# Designing a minibinder for a DUF2218 protein

The target is a DUF2218 domain-containing protein from Marinagarivorans algicola.

Target sequence: MMNYQKINQATAYVSSEKSGFLMAKLSRHFSHKIDVQYTEKATVMTFSIGVCKIFIEKNLLRIECASPSVDELKELMDVIKSHFDRFASKEGVTVTWS

Starting binder: SEELTEEEREKLQKEGVKKAKKVLKEYKKSGIKSEQLEKAIKKVIDAGGKSEELIYQLLVNIEGFIKQNPNISEKFKEAAKEAIKVLDKLTQ

The two are predicted to dock like this:
């Protein structure tokens, strides 16, 4: 029986004229506690409960979370959404998972 | 939480550029190449310290560079600390 944990992933898209600012701010926030590999086009944040990758093209952010289990994925999604939404409050955008 | 006046913001922007230039000087003395850090520093300088996005990008790159190079000179670390202190005031 195939283990569905290999597809425990969630994706969100956020459009904002401040996309570069938001990705940099989120990346900096977590870099004090976890491994963050940041470039101006992408960031990879490695948490104990999974990995969050963010890709940027113009004003579009693609936020991808992947975890070994469903419960860890839900926890990671909540961590990312709560921080992103707080940082993006002035921009009027939020994370909505697909 | 407190708004900067226009005069306060302009003073901090000029000081932020001065601090970024000092970081660039110490970076060049380090002998450690990071094209990404160098570009981030130059972008803040070229924008006159007026772009919050570029400031955040510089801050994450300075902090990341020190993390990857913990034995870098004390002069670089001091220049970085001064720059972070000033640039943080511009990121609200």
């Amino acid at each position: 029986m195939m283990n569905y944990q290999k597809i425990n992933q969630a994706t969100a898209y956020v459009s904002s004229e401040k996309s570069g600012f938001l990705m940099a701010k989120l990346s900096r926030h977590f870099s004090h506690k976890i491994d963050v590999q940041y470039t101006e086009k992408a960031t990879v944040m490695t948490f104990s409960i999974g990995v969050c990758k963010i890709f940027i093209e113009k004003n579009l952010l693609r936020i991808e979370c992947a975890s070994p289990s469903v419960d860890e994925l839900k926890e990671l999604m909540d961590v990312i959404k709560s921080h992103f939404d707080r940082f993006a409050s002035k921009e009027g955008v939020t994370v909505t998972w697909s | 939480s407190e708004e900067l006046t226009e005069e306060e913001r302009e003073k901090l922007q000029k000081e932020g550029v001065k601090k970024a230039k000092k970081v660039l000087k110490e970076y060049k003395k380090s002998g450690i190449k990071s094209e990404q850090l160098e570009k981030a520093i130059k972008k803040v300088i070229d924008a006159g310290g007026k772009s919050e996005e570029l400031i955040y990008q510089l801050l994450v790159n300075i902090e990341g560079f020190i993390k990857q190079n913990p034995n870098i000179s004390e002069k670089f670390k001091e220049a970085a600390k001064e720059a972070i202190k000033v640039l943080d005031k511009l990121t609200q």

All complexes here are computer models, and the binding outcomes drawn from them are predictions, not measurements.

## Binder helix 3 and the target's Phe21

Problem: What does Y56V+V60E do to the starting binder?

Solution: It is predicted to impair binding severely. Tyr56 lay against target Phe21, Lys25 and Arg28, and Val60 against target Arg28 and Tyr38. The variant has no reliable placement, perhaps because it shrinks one packing residue and charges the other. The start remains the running best.

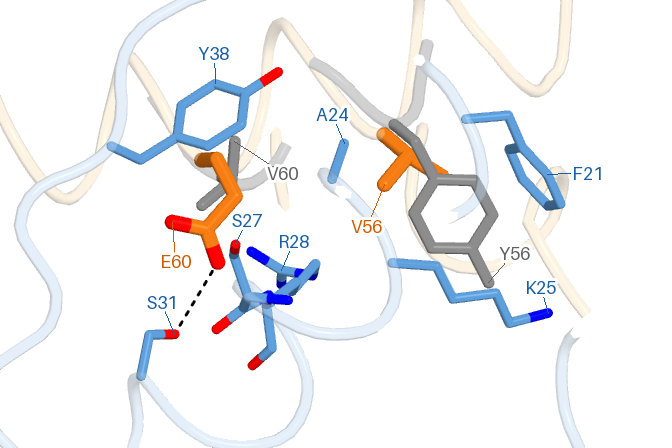
Y56V+V60E near target Phe21, Arg28 and Tyr38, with old side chains gray, new ones orange and target residues blue. Dashes in these pictures mark polar contacts in a single prediction; the discussion ignores those that don't recur across predictions.

Problem: How does E52G, in the same helix, fare?

Solution: A large loss is predicted. Glu52 rested on target Phe21, which glycine hardly reaches, although binder Tyr56 adds contact with target Ala24. Glycine may also loosen the helix.

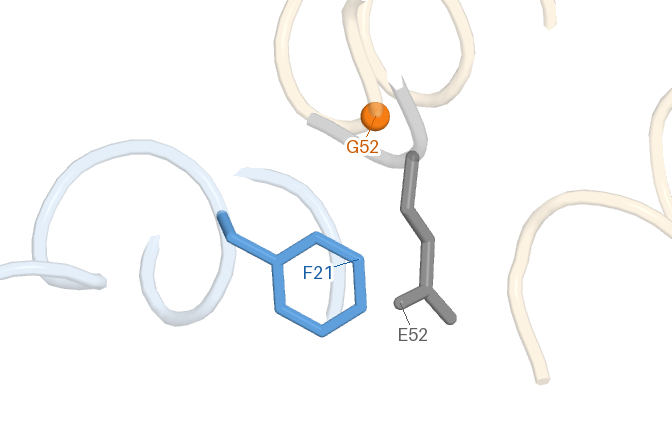
E52G beside target Phe21.

Problem: What about E52L+E53L?

Solution: Predicted affinity is far lower. Both glutamates touched target Phe21, and Glu53 also met target Gly20. Leucine might seem suited to an aromatic neighbor, but the model finds no convincing complex.

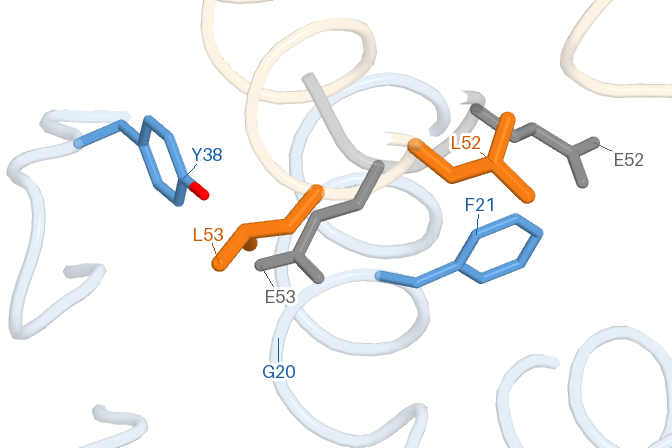
E52L+E53L near target Gly20, Phe21 and Tyr38.

## Helix 3 along the target's Arg28

Problem: How does E63D+K67Q compare with the start?

Solution: It is predicted to improve binding and becomes the running best. Glu63 formed a salt bridge with target Arg28 and a hydrogen bond with His32. Asp63 keeps the bridge and hydrogen-bonds to target Ser31 and the His32 backbone. Lys67 bonded to the target backbone at Ser31, while Gln67, whose amide can both donate and accept, also reaches it at Ile34. Either mutation could be responsible.

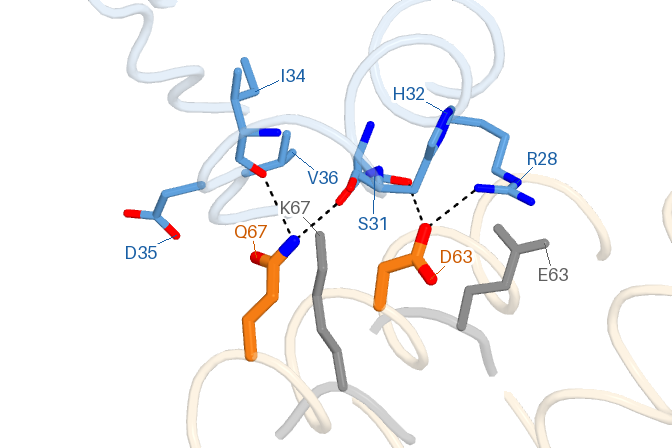
E63D+K67Q with target Arg28, Ser31, His32 and Ile34.

Problem: What follows from adding E53R+Y56E?

Solution: The pair is expected to hurt and is dropped. Arg53 still meets target Gly20 and Phe21. Glu56 keeps Tyr56's contacts with target Phe21, Ala24 and Lys25 but loses Arg28. A charge may sit poorly on this partly nonpolar patch.

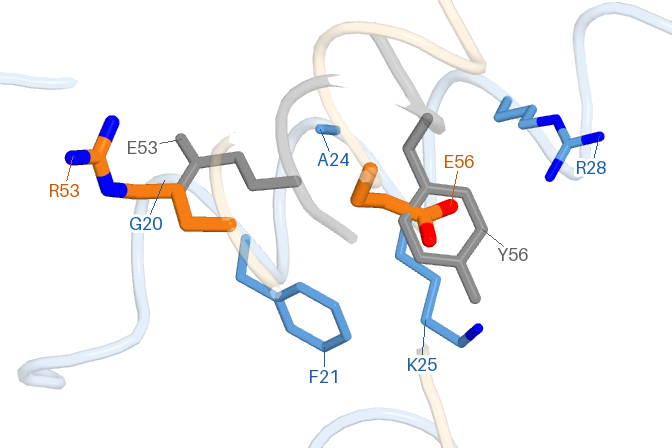
E53R+Y56E with target Gly20, Phe21, Lys25 and Arg28.

Problem: And Y56M+L59I?

Solution: This is a predicted gain, and both mutations are carried forward. Met56 covers target Phe21, Ala24 and Lys25, giving up Arg28, which Ile59 touches as leucine did. Binder Glu52 gains a salt bridge with target Lys18. Since Glu56 touched the same three residues, methionine's flexible, nonpolar character may be what counts, though Ile59 could contribute.

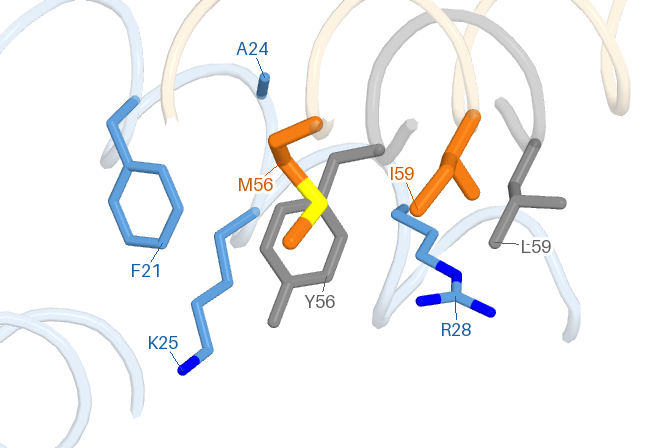
Y56M+L59I with target Phe21, Ala24, Lys25 and Arg28.

Problem: What happens with E3D+M56Y?

Solution: The variant is expected to reduce affinity and is set aside. Binder position 3, in a loop, makes no lasting contact with either side chain here. Tyr56 regains target Arg28, but binder Glu52 loses its bridge to Lys18. This suggests, without proving, that methionine suits position 56 better.

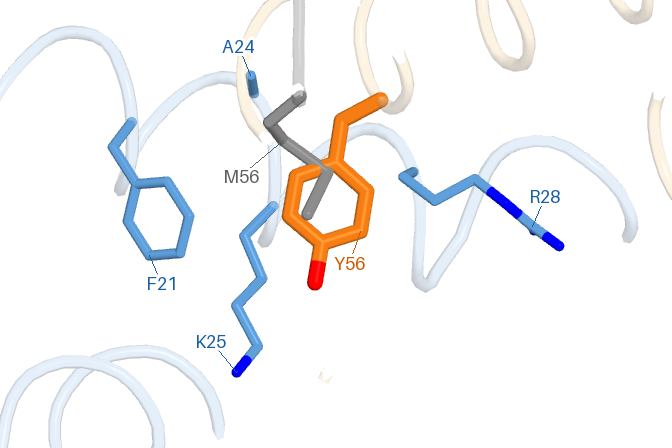
M56Y with target Phe21, Ala24, Lys25 and Arg28.

Problem: What does D63E do alone?

Solution: Predicted affinity is higher, making this the running best. Asp63 by now only grazed target Arg28, Ser31 and His32. Glutamate, one carbon longer, packs against Arg28 and forms a salt bridge with it. The earlier predicted gain may therefore have come from Gln67, although the surrounding residues have since changed.

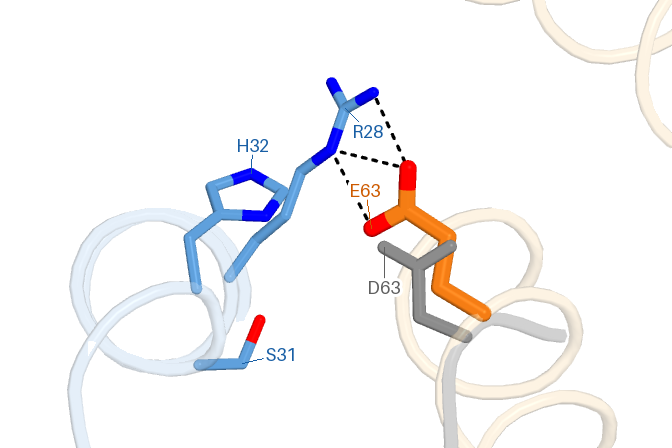
D63E with target Arg28, Ser31 and His32.

## The flanking helices and the interface edges

Problem: How does Q57M+I84E, in helices 3 and 4, fare?

Solution: It is expected to hurt badly and is not kept. Gln57 and Ile84 only brushed the target, whereas Met57 lies against target Glu40 and Glu84 pairs with target Arg28. These added contacts do not explain the outcome.

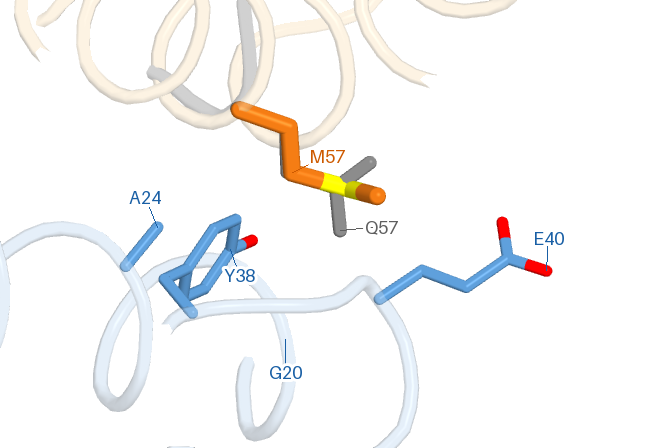
Q57M near target Gly20, Ala24, Tyr38 and Glu40.

Problem: What about Q36K+M56Y?

Solution: A large loss is predicted, with no dependable binding position. Gln36, in helix 2, hydrogen-bonded to the backbone of target Tyr38 and touched Thr39, while Met56 covered the Phe21 patch. Earlier Tyr56 designs did dock, which casts suspicion on Lys36.

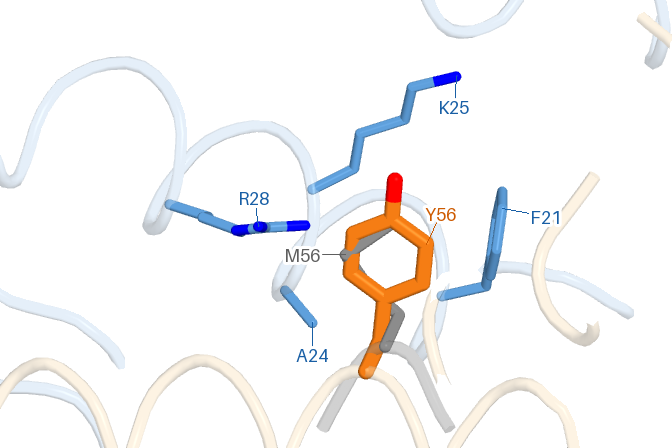
M56Y with target Phe21, Ala24, Lys25 and Arg28.

Problem: What is the effect of Q68E, in helix 3?

Solution: It is predicted to impair binding greatly. Gln68 had no steady contact with the target, yet the variant cannot be placed with confidence. The contacts offer no explanation.

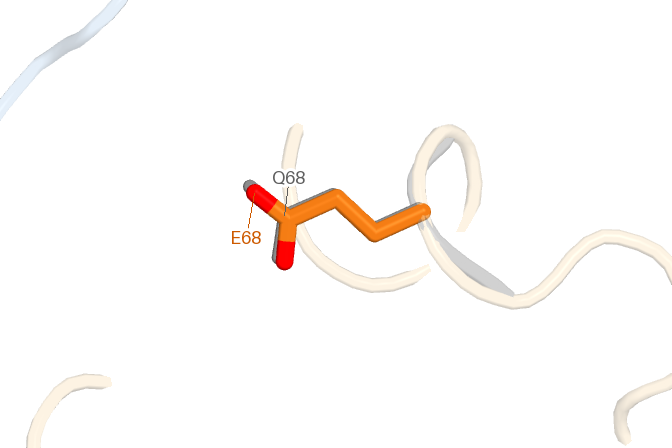
Q68E laid onto the earlier design's pose, with no target residue close enough to draw.

Problem: How does G16A+K39R compare?

Solution: Predicted affinity is essentially unchanged, so the running best stays. Position 16, in helix 1, has no steady target contact either way. In helix 2, Arg39 preserves Lys39's salt bridge with target Glu40, suggesting that either positive side chain serves.

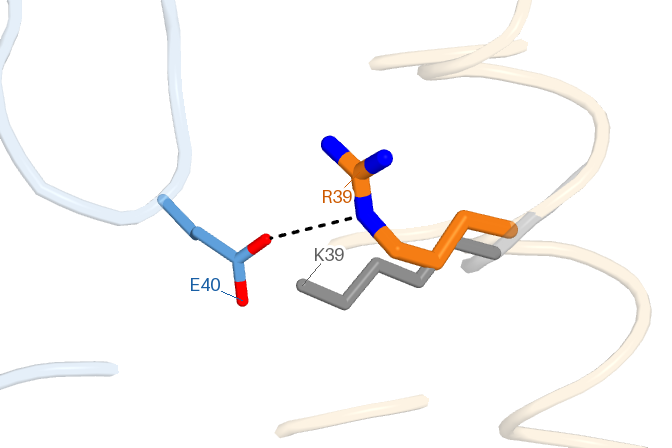
K39R beside target Glu40.

Problem: What comes of E53L+T91W?

Solution: It is expected to reduce affinity sharply. Leu53 meets target Gly20 and Phe21 as glutamate did. In helix 4, Trp91 keeps threonine's contact with target Phe21 and adds Lys25. No contact loss accounts for this, though the missing charge or the added bulk might.

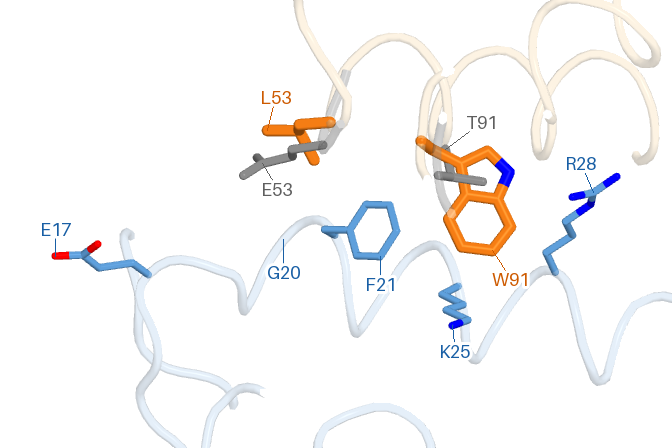
E53L+T91W with target Gly20, Phe21 and Lys25.

## The binding face of helix 3

Problem: What does E53Q+E63M do?

Solution: Predicted affinity falls steeply, and no credible complex emerges. Glu53 touched target Gly20 and Phe21, and Glu63 paired with target Arg28. Both charges disappear, and methionine cannot form that salt bridge, which is a plausible part of the cause.

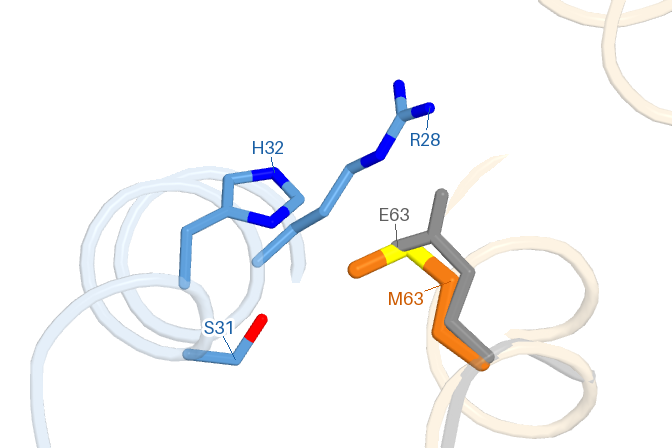
E63M laid onto the earlier design's pose, near target Arg28, Ser31 and His32.

Problem: How does V60I fare?

Solution: The predicted loss is large. Val60 sat against target Ala24, Arg28 and Tyr38, while Ile60 trades Ala24 for Ser27. The site may be too snug for one more carbon.

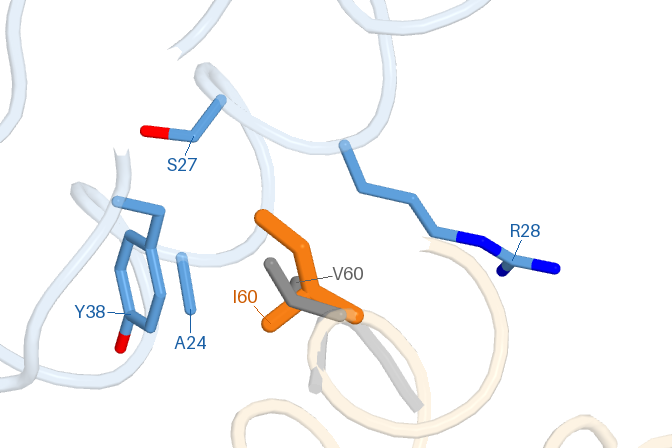
V60I with target Ala24, Ser27, Arg28 and Tyr38.

Problem: And E63K?

Solution: It is predicted to impair binding. Lys63 touches target Ser31 in place of glutamate's bridge to Arg28, plausibly because like charges repel. The binder shifts, and its Gln36, Glu52 and Ile59 lose their contacts with target Tyr38, Lys18 and Arg28, respectively.

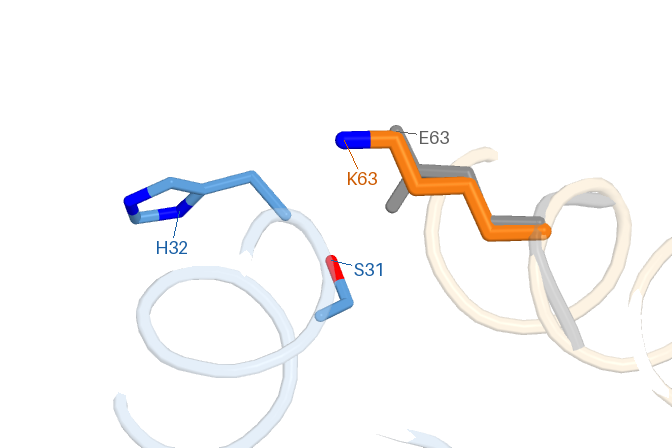
E63K near target Ser31 and His32, with the old binder laid onto the new pose.

Problem: What happens with M56D?

Solution: It is expected to hurt severely, and the model settles on no binding position. Methionine covered target Phe21, Ala24 and Lys25, and short, charged aspartate probably cannot replace that nonpolar surface.

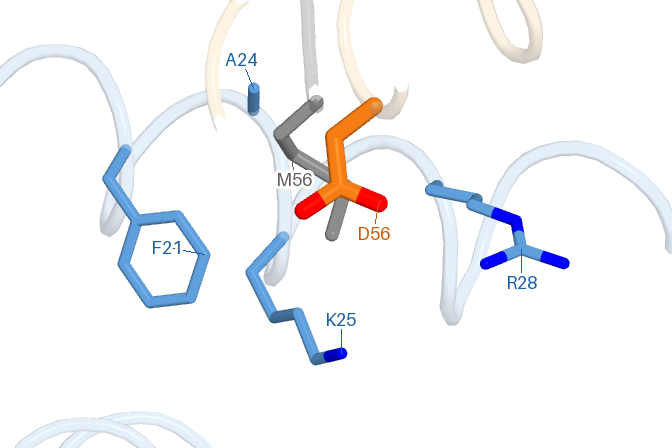
M56D with target Phe21, Ala24, Lys25 and Arg28.

## What this target wants

The best design carries Y56M+L59I+K67Q, with position 63 back at glutamate. Its interface is confidently modeled, and its predicted affinity is far higher than the start's.

Final binder: SEELTEEEREKLQKEGVKKAKKVLKEYKKSGIKSEQLEKAIKKVIDAGGKSEELIMQLIVNIEGFIQQNPNISEKFKEAAKEAIKVLDKLTQ

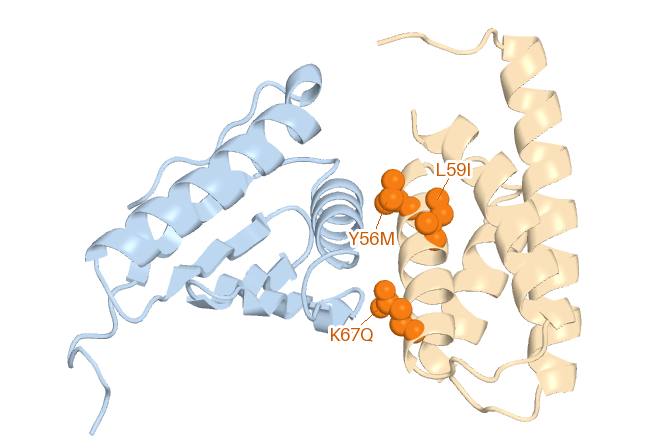
The final complex, with the target pale blue, the binder pale orange and side chains that differ from the start as orange spheres.

The predictions favor a binder whose helix 3 lays nonpolar side chains along the target's helix: Met56 over Phe21, Ala24 and Lys25, Ile59 against Arg28, and compact Val60 among Ala24, Arg28 and Tyr38.

Around this core they favor matched charges and backbone hydrogen bonds. Binder Glu63 and Asp88 pair with target Arg28, while binder Glu52 and Glu53 flank target Phe21, with Glu52 also reaching Lys18. Positive binder residues at 39 and 43 meet target Glu40. Binder Gln36 and Gln67 bond to the target backbone at Tyr38 and Ser31.

The predictions disfavor an acid at binder position 56, extra bulk at 60, lysine at 63, glycine at 52 and glutamate at 68. Every variant replacing Glu53 also fared worse, though always alongside another mutation. Extra contacts alone, even a new salt bridge, do not ensure a predicted gain.